# Reading a nanobody interface on an ABM domain protein

The target was an ABM domain-containing protein, possibly a single domain of a longer chain.

Target sequence: MAKAYLQITLKINAPEREAATKVYTAYKEPFLSGISGAVSKELLVRDEDVQVLHGFTSEADAKAYLESDLFTNDVVVGLKDLLQAEPEIRIYSTF

The binder was a nanobody of 125 residues.

Starting sequence: QVQLVETGGGLVQAGGSLRLSCAASGRTSSIFNVAWFRQAPGTEREFVALIRPFRLTKYADSVKGRFVISRDNDKNMAYLQMNSLKSEDTAIYYCGASENPGARGFVLPEKYDYWGQGTQVTVSS

Co-folded model of the target and the binder:
């Protein structure tokens, strides 16, 4: 059960949505199997933006993921040219 | 190839503020991480602040809460807002840039591919 959530909200125009979904799909299982404390990963979609919602066992694990090779070398690099604006990153603890 | 030029240094009284700028030119699209380091006479170059992609930041403990790093990718600029300056902040400030998007070890000067020539900050009491 997640005790923390990492929200990464991305502004991606319609033509780039398929490419962004492929990045999400490519790294979902490596995230769930390889990132300490990872418990869930979902892609939330609306017309204005998309959000990757990551569930973690702790806030510390969410912060550590942002420094991981998977995030820095794979996710950031894969999304670099698809974004309309800098993403918004928020970490929440569950009550 | 990337060139970096720092500006904004100067003399300021303790408690005052300065804003440093780092202008990048050349193949700036290859730059992921930008950082500020500083060096006082008789010391090694010391990490000050780092800004990574997605506006992720890291600060040296000695400057947390007083300094703010930022960047404007459209203008190829990075900034260091320095508030509540102390005499201990007196140093030459350097901006560095890296083509590597990593986080681990980026407090170390050897992780950076490009450097500016530095700008002097002097804090008087």
């Amino acid at each position: 059960m997640a005790k923390a959530y990492l929200q990464i909200t991305l502004k991606i125009n319609a033509p780039e949505r398929e490419a962004a979904t492929k990045v999400y799909t490519a790294y979902k299982e490596p995230f769930l199997s390889g990132i300490s404390g990872a418990v869930s990963k979902e892609l939330l979609v609306r017309d204005e933006d998309v959000q990757v919602l990551h569930g973690f066992t702790s806030e510390a694990d969410a912060k550590a993921y942002l420094e991981s090779d998977l995030f820095t070398n794979d996710v950031v690099v894969g999304l670099k040219d698809l974004l309309q604006a800098e993403p918004e990153i928020r970490i929440y603890s569950t009550f | 190839q990337v060139q970096l030029v720092e500006t904004g240094g100067g003399l300021v009284q303790a408690g005052g503020s300065l804003r440093l700028s780092c202008a990048a030119s050349g193949r700036t699209s290859s730059i992921f991480n930008v950082a500020w380091f500083r060096q006082a006479p008789g010391t090694e170059r010391e990490f000050v602040a780092l800004i990574r992609p997605f506006r992720l930041t890291k600060y040296a403990d000695s400057v947390k809460g007083r300094f703010v790093i930022s960047r404007d990718n459209d203008k190829n600029m990075a900034y260091l807002q320095m508030n509540s300056l102390k005499s201990e902040d007196t140093a030459i400030y350097y901006c560095g840039a890296s083509e590597n998007p990593g986080a681990r070890g980026f407090v170390l000067p050897e992780k950076y591919d490009y450097w500016g020539q530095g700008t002097q900050v002097t804090v008087s009491s």

The site on the target combined helical residues from Leu66 to Lys80, the strand residues Ile8, Leu10 and Ile89, and the loop residues Leu83, Glu86 and Pro87. Numbering runs sequentially along each chain and follows no antibody scheme.

All structures and effects below were computed by a structural model, so they are plausible but unverified. Each mutant was built on, and compared with, the best design so far, called the reference.

## 1. Arg52 to Leu

Changing Arg52 to Leu in CDR2 was predicted to weaken binding greatly. The arginine had hydrogen-bonded to the backbone of the target's Leu66, and the mutant had no reliable pose. A leucine side chain cannot donate such a bond, which probably explained the loss.

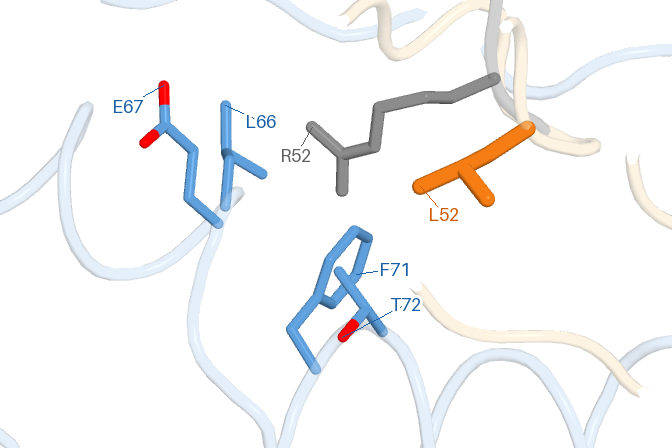
Arg52 to Leu near the target's Leu66, Glu67, Phe71 and Thr72, with the old side chain gray, the new one orange and target residues blue. These views use one predicted model apiece and draw its polar contacts as dashes; the text follows the consensus of the predictions, so the two can differ.

## 2. Pro101 to Glu

Replacing Pro101 of CDR3 with Glu was predicted to diminish binding sharply. Proline had rested against the target's Thr72, whereas the mutant could not be placed with confidence. Proline's ring restricts the backbone, so its removal may have loosened the loop.

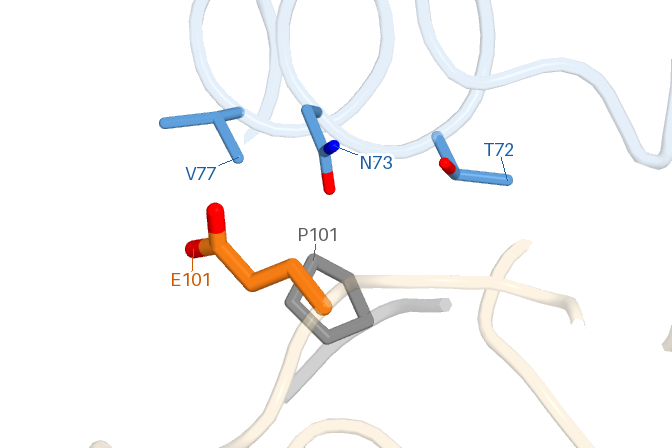
Pro101 to Glu, laid onto the earlier design's pose, beside the target's Thr72, Asn73 and Val77.

## 3. Pro101 to Gln

With Pro101 changed to Gln, binding was predicted to weaken severely. No dependable pose replaced the one holding proline against the target's Thr72. Glutamine resembles glutamate but is neutral, so charge alone seemed unlikely to explain the previous result.

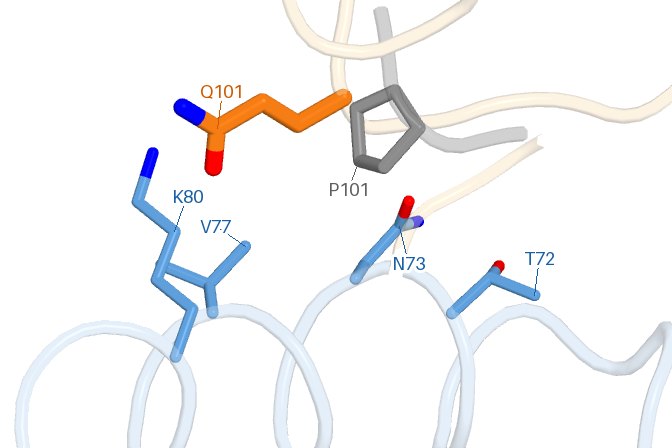
Pro101 to Gln beside the target's Thr72, Asn73, Val77 and Lys80.

## 4. Arg55 to Ile

Arg55 to Ile, in CDR2, was predicted to diminish binding substantially. Arginine had lain against the target's Glu86, and the mutant's placement was uncertain. Isoleucine offers a carboxylate no polar partner, a likely drawback here.

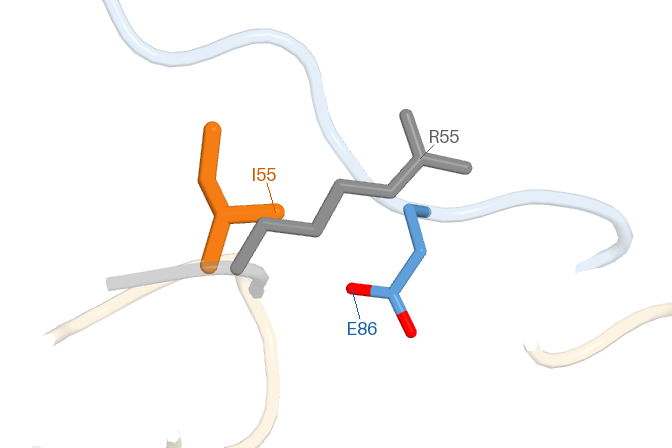
Arg55 to Ile beside the target's Glu86.

## 5. Ser29 to Asp and Arg52 to Lys

Together, Ser29 to Asp in CDR1 and Arg52 to Lys were predicted to weaken binding greatly. The reference had a backbone hydrogen bond from Ser29 to the target's Lys80, and Arg52's bond to the target's Leu66; the mutant had no convincing pose. Lysine keeps the charge but may lack arginine's reach, although either substitution could have been responsible.

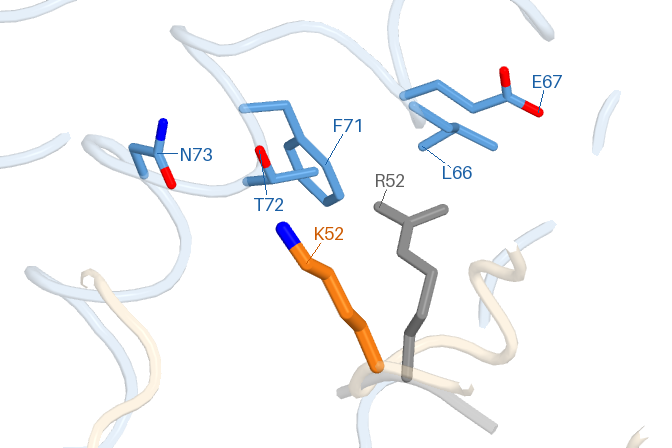
Arg52 to Lys near the target's Leu66, Glu67, Phe71, Thr72 and Asn73.

## 6. Leu56 to Tyr

The CDR2 substitution Leu56 to Tyr was predicted to diminish binding markedly. Leucine had nestled against the target's Leu66, Phe71 and Ile89, while the mutant found no clear placement. A larger, rigid ring with a polar tip may have fitted this hydrophobic patch poorly.

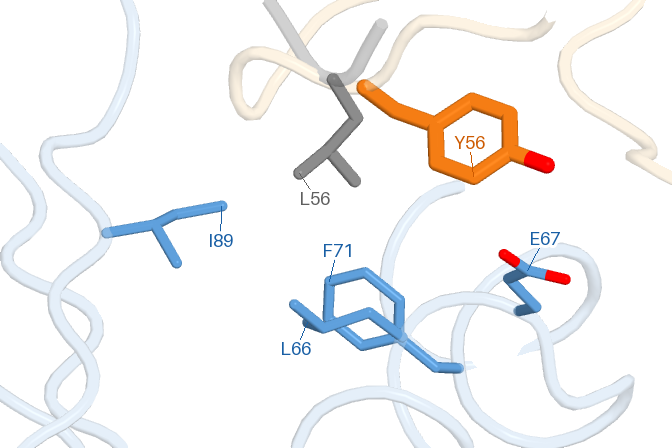
Leu56 to Tyr near the target's Leu66, Glu67, Phe71 and Ile89.

## 7. Phe32 to Glu and Pro101 to Ser

Combining Phe32 to Glu in CDR1 with Pro101 to Ser was predicted to weaken binding heavily. Phe32 had covered the target's Val76 and Lys80, and Pro101 had touched its Thr72. The mutant, which had no reliable pose, lacked both an aromatic surface and a backbone restraint, and their effects could not be separated.

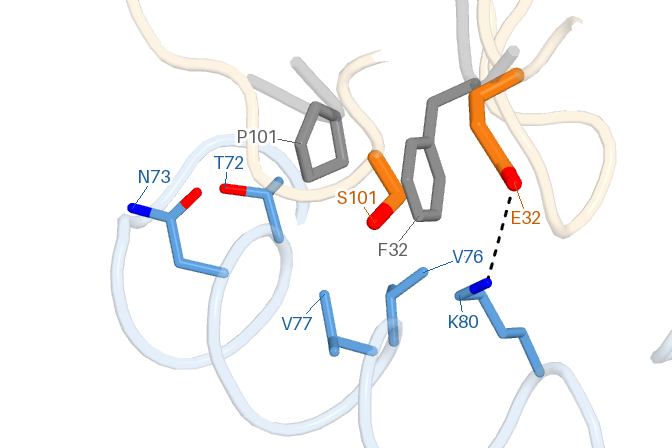
Pro101 to Ser and Phe32 to Glu near the target's Thr72, Asn73, Val76, Val77 and Lys80.

## 8. Pro53 to Ala

When Pro53 in CDR2 became Ala, binding was predicted to diminish greatly. Proline had sat against the target's Val76, and the mutant's pose was unresolved. Alanine is smaller and less constrained, so both packing and loop shape may have suffered.

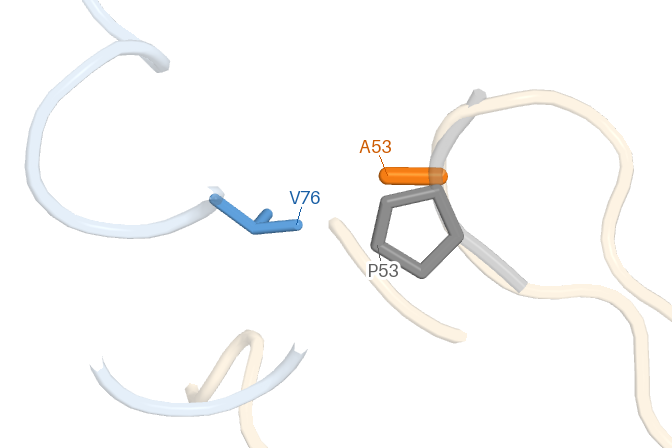
Pro53 to Ala beside the target's Val76.

## 9. Pro101 to Ile

Pro101 to Ile was predicted to weaken binding drastically. The model could not settle on a pose to replace the one with proline on the target's Thr72. Hydrophobic character thus seemed insufficient, pointing to proline's particular geometry.

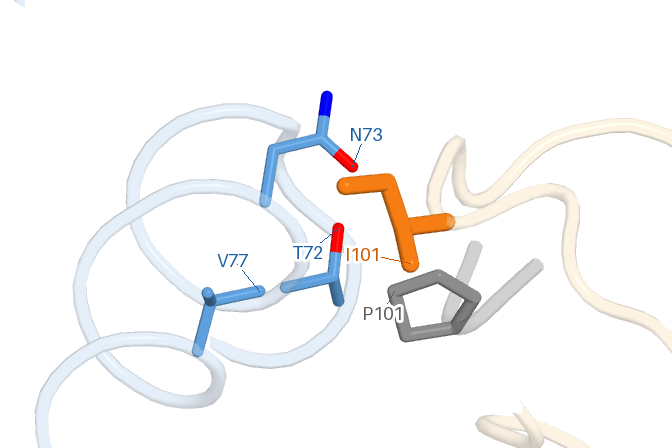
Pro101 to Ile beside the target's Thr72, Asn73 and Val77.

## 10. Phe54 to Trp

Changing Phe54 to Trp in CDR2 was predicted to strengthen binding. Phenylalanine had contacted the target's Phe71, Val76, Leu83, Pro87 and Ile89. Tryptophan kept these contacts and also reached the target's Ile8 and Leu79, suggesting that its larger ring system filled a hydrophobic pocket more completely. The backbone hydrogen bond from position 54 to the target's Glu86 was absent in this model, but the binder's Arg55 gained a salt bridge with that glutamate. This mutant became the reference.

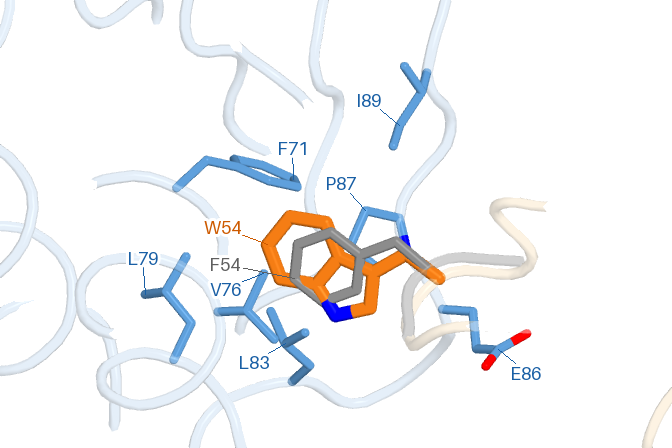
Phe54 to Trp among the target's Phe71, Val76, Leu79, Leu83, Glu86, Pro87 and Ile89.

## 11. Phe32 to Tyr

Phe32 to Tyr was predicted to boost binding. In the current reference, phenylalanine lay against the target's Val77 and Lys80, and tyrosine did the same. The substitution preserved the aromatic ring and added a hydroxyl, but the contacts did not explain the gain. Tyr32 was carried forward with Trp54.

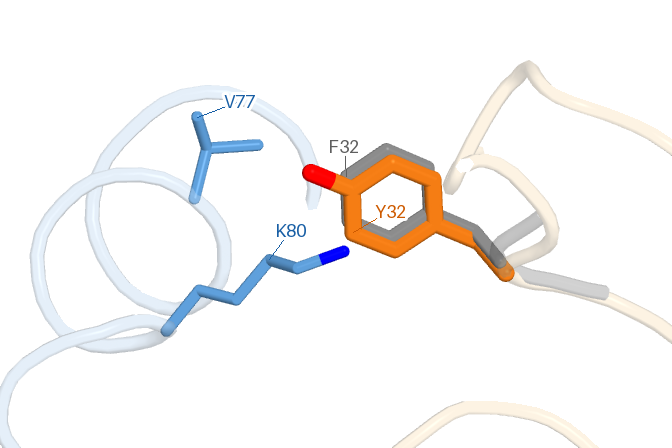
Phe32 to Tyr beside the target's Val77 and Lys80.

## 12. Tyr32 to Leu and Arg104 to Phe

Pairing Tyr32 to Leu with Arg104 to Phe in CDR3 was predicted to diminish binding severely. Tyr32 had leaned on the target's Val77 and Lys80, while Arg104 only grazed its Ala64, Glu67, Ser68 and Asp69. The mutant had no trustworthy pose. Losing the flat ring at 32, the positive charge near acidic target residues, or both could have mattered.

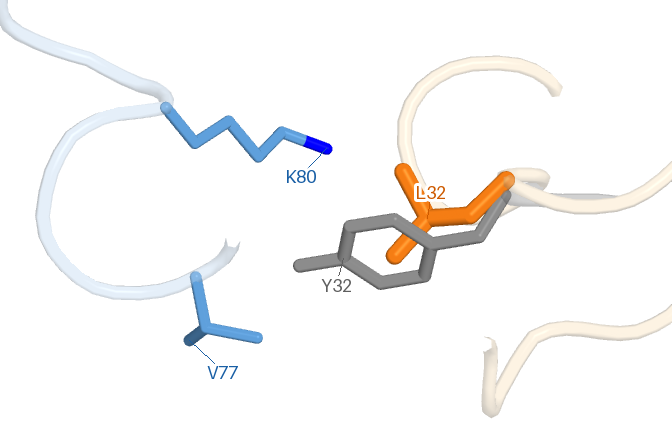
Tyr32 to Leu, laid onto the earlier design's pose, beside the target's Val77 and Lys80.

## 13. Arg55 to Ser and Arg104 to Lys

Made together, Arg55 to Ser and Arg104 to Lys were predicted to strengthen binding. Serine replaced arginine's packing and salt bridge at the target's Glu86 with a hydrogen bond. Lys104 kept the positive charge and brushed only the target's Glu67. Elsewhere, the binder's Pro101 gained contact with the target's Val77, and the binder's framework Asn73 lost its hydrogen bond to the target's Glu86.

Considered alongside the isoleucine mutant, this suggested that position 55 needed a hydrogen-bond donor more than a charge. Neither substitution could be credited alone, and both entered the reference.

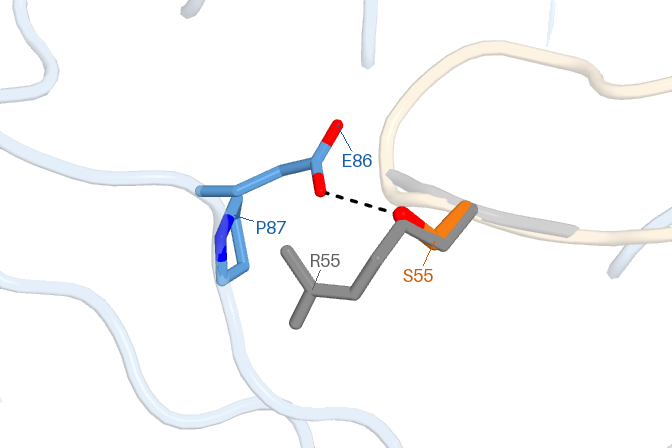
Arg55 to Ser beside the target's Glu86 and Pro87.

## 14. Arg52 to Val

Substituting Val for Arg52 was predicted to weaken binding greatly. Arginine had still bonded to the backbone of the target's Leu66, and the mutant could not be positioned reliably. Like leucine, valine has no side-chain donor, supporting the inference that this bond anchored the loop.

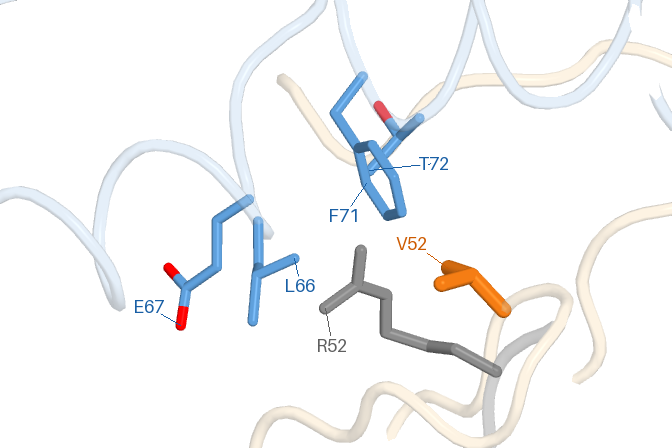
Arg52 to Val near the target's Leu66, Glu67, Phe71 and Thr72.

## 15. Pro101 to Leu

With Pro101 changed to Leu, binding was predicted to diminish sharply. Proline had by now settled against the target's Asn73 and Val77, whereas leucine contacted its Thr72. The binder's Arg52 gained a hydrogen bond to that threonine, but Ser29 lost its bond to the target's Lys80, and Tyr32 left the target's Val77 and Lys80. Altering CDR3 thus appeared to shift the binder and pull CDR1 away.

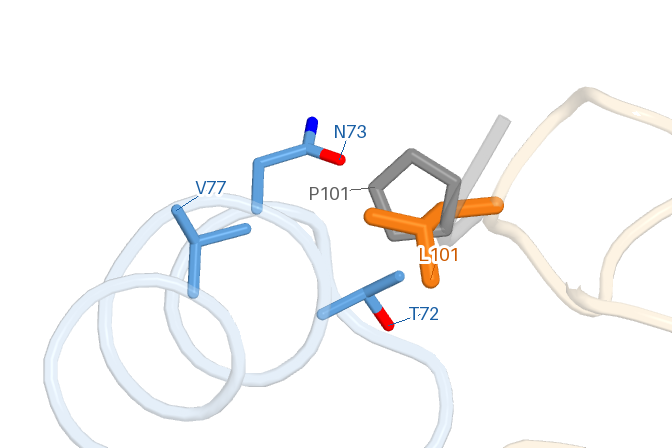
Pro101 to Leu beside the target's Thr72, Asn73 and Val77.

## 16. Gly102 to Thr

Gly102 to Thr, in CDR3, was predicted to weaken binding. Glycine had skimmed the target's Thr72 and Asn73, and threonine added only a faint contact with its Asp69. Salt bridges formed from the binder's Lys58 and Lys104 to the target's Glu67 and Asp69, respectively, but Pro101 lost contact with the target's Val77. A branched side chain may have disturbed a loop shape that glycine allowed, at a cost the salt bridges did not repay.

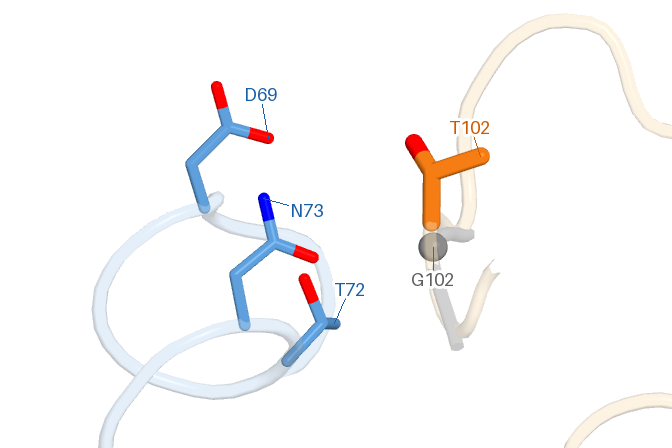
Gly102 to Thr near the target's Asp69, Thr72 and Asn73.

## 17. Pro53 to Arg and Gly102 to Ser

Jointly, Pro53 to Arg and Gly102 to Ser were predicted to diminish binding greatly. Pro53 had pressed on the target's Val76, and Gly102 had lightly touched its Thr72 and Asn73; the mutant had no credible pose. Both positions had already proved sensitive in the model, so either loop could have been disturbed.

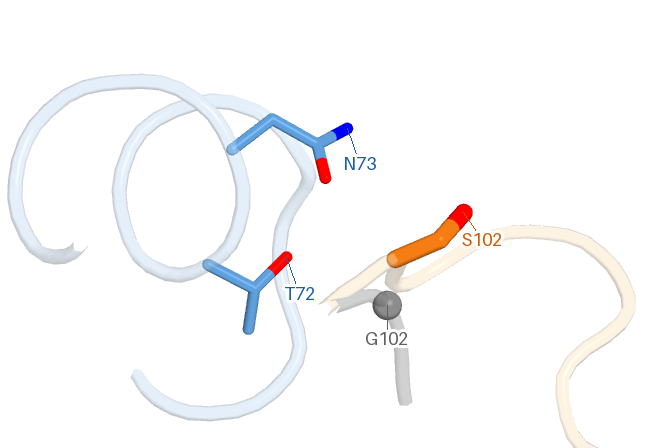
Gly102 to Ser beside the target's Thr72 and Asn73.

## What this target wants from a binder

The best design was mutant 13, which carried Phe32 to Tyr, Phe54 to Trp, Arg55 to Ser and Arg104 to Lys. It was predicted to bind far more strongly than the start, with a confidently modelled interface.

Final sequence: QVQLVETGGGLVQAGGSLRLSCAASGRTSSIYNVAWFRQAPGTEREFVALIRPWSLTKYADSVKGRFVISRDNDKNMAYLQMNSLKSEDTAIYYCGASENPGAKGFVLPEKYDYWGQGTQVTVSS

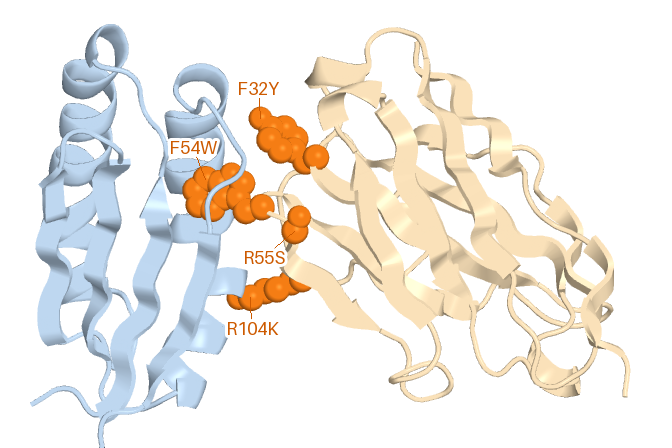
The whole final complex, with the target pale blue, the binder pale orange and side chains that differ from the start as orange spheres.

The predictions favored an interface centered on CDR2. Position 54 suited a large aromatic side chain, with tryptophan filling the hydrophobic pocket between the target's helical and strand residues. Around it, the model preferred Arg52 bonding to the target's Leu66 backbone, Pro53 on its Val76, a hydrogen-bond donor at 55 facing its Glu86, and Leu56 against its Phe71 and Ile89.

In CDR1, the predictions favored tyrosine at 32, lying on the target's Val77 and Lys80. In CDR3 they favored Pro101 and Gly102, probably for their backbone geometry. A positive charge at 104 was compatible with the acidic target residues nearby, though never tested alone.

The predictions argued against aliphatic side chains at 52 or 55, a bulky ring at 56, and replacing Pro53, Pro101 or Gly102. New polar contacts did not appear to compensate for disturbing the existing packing.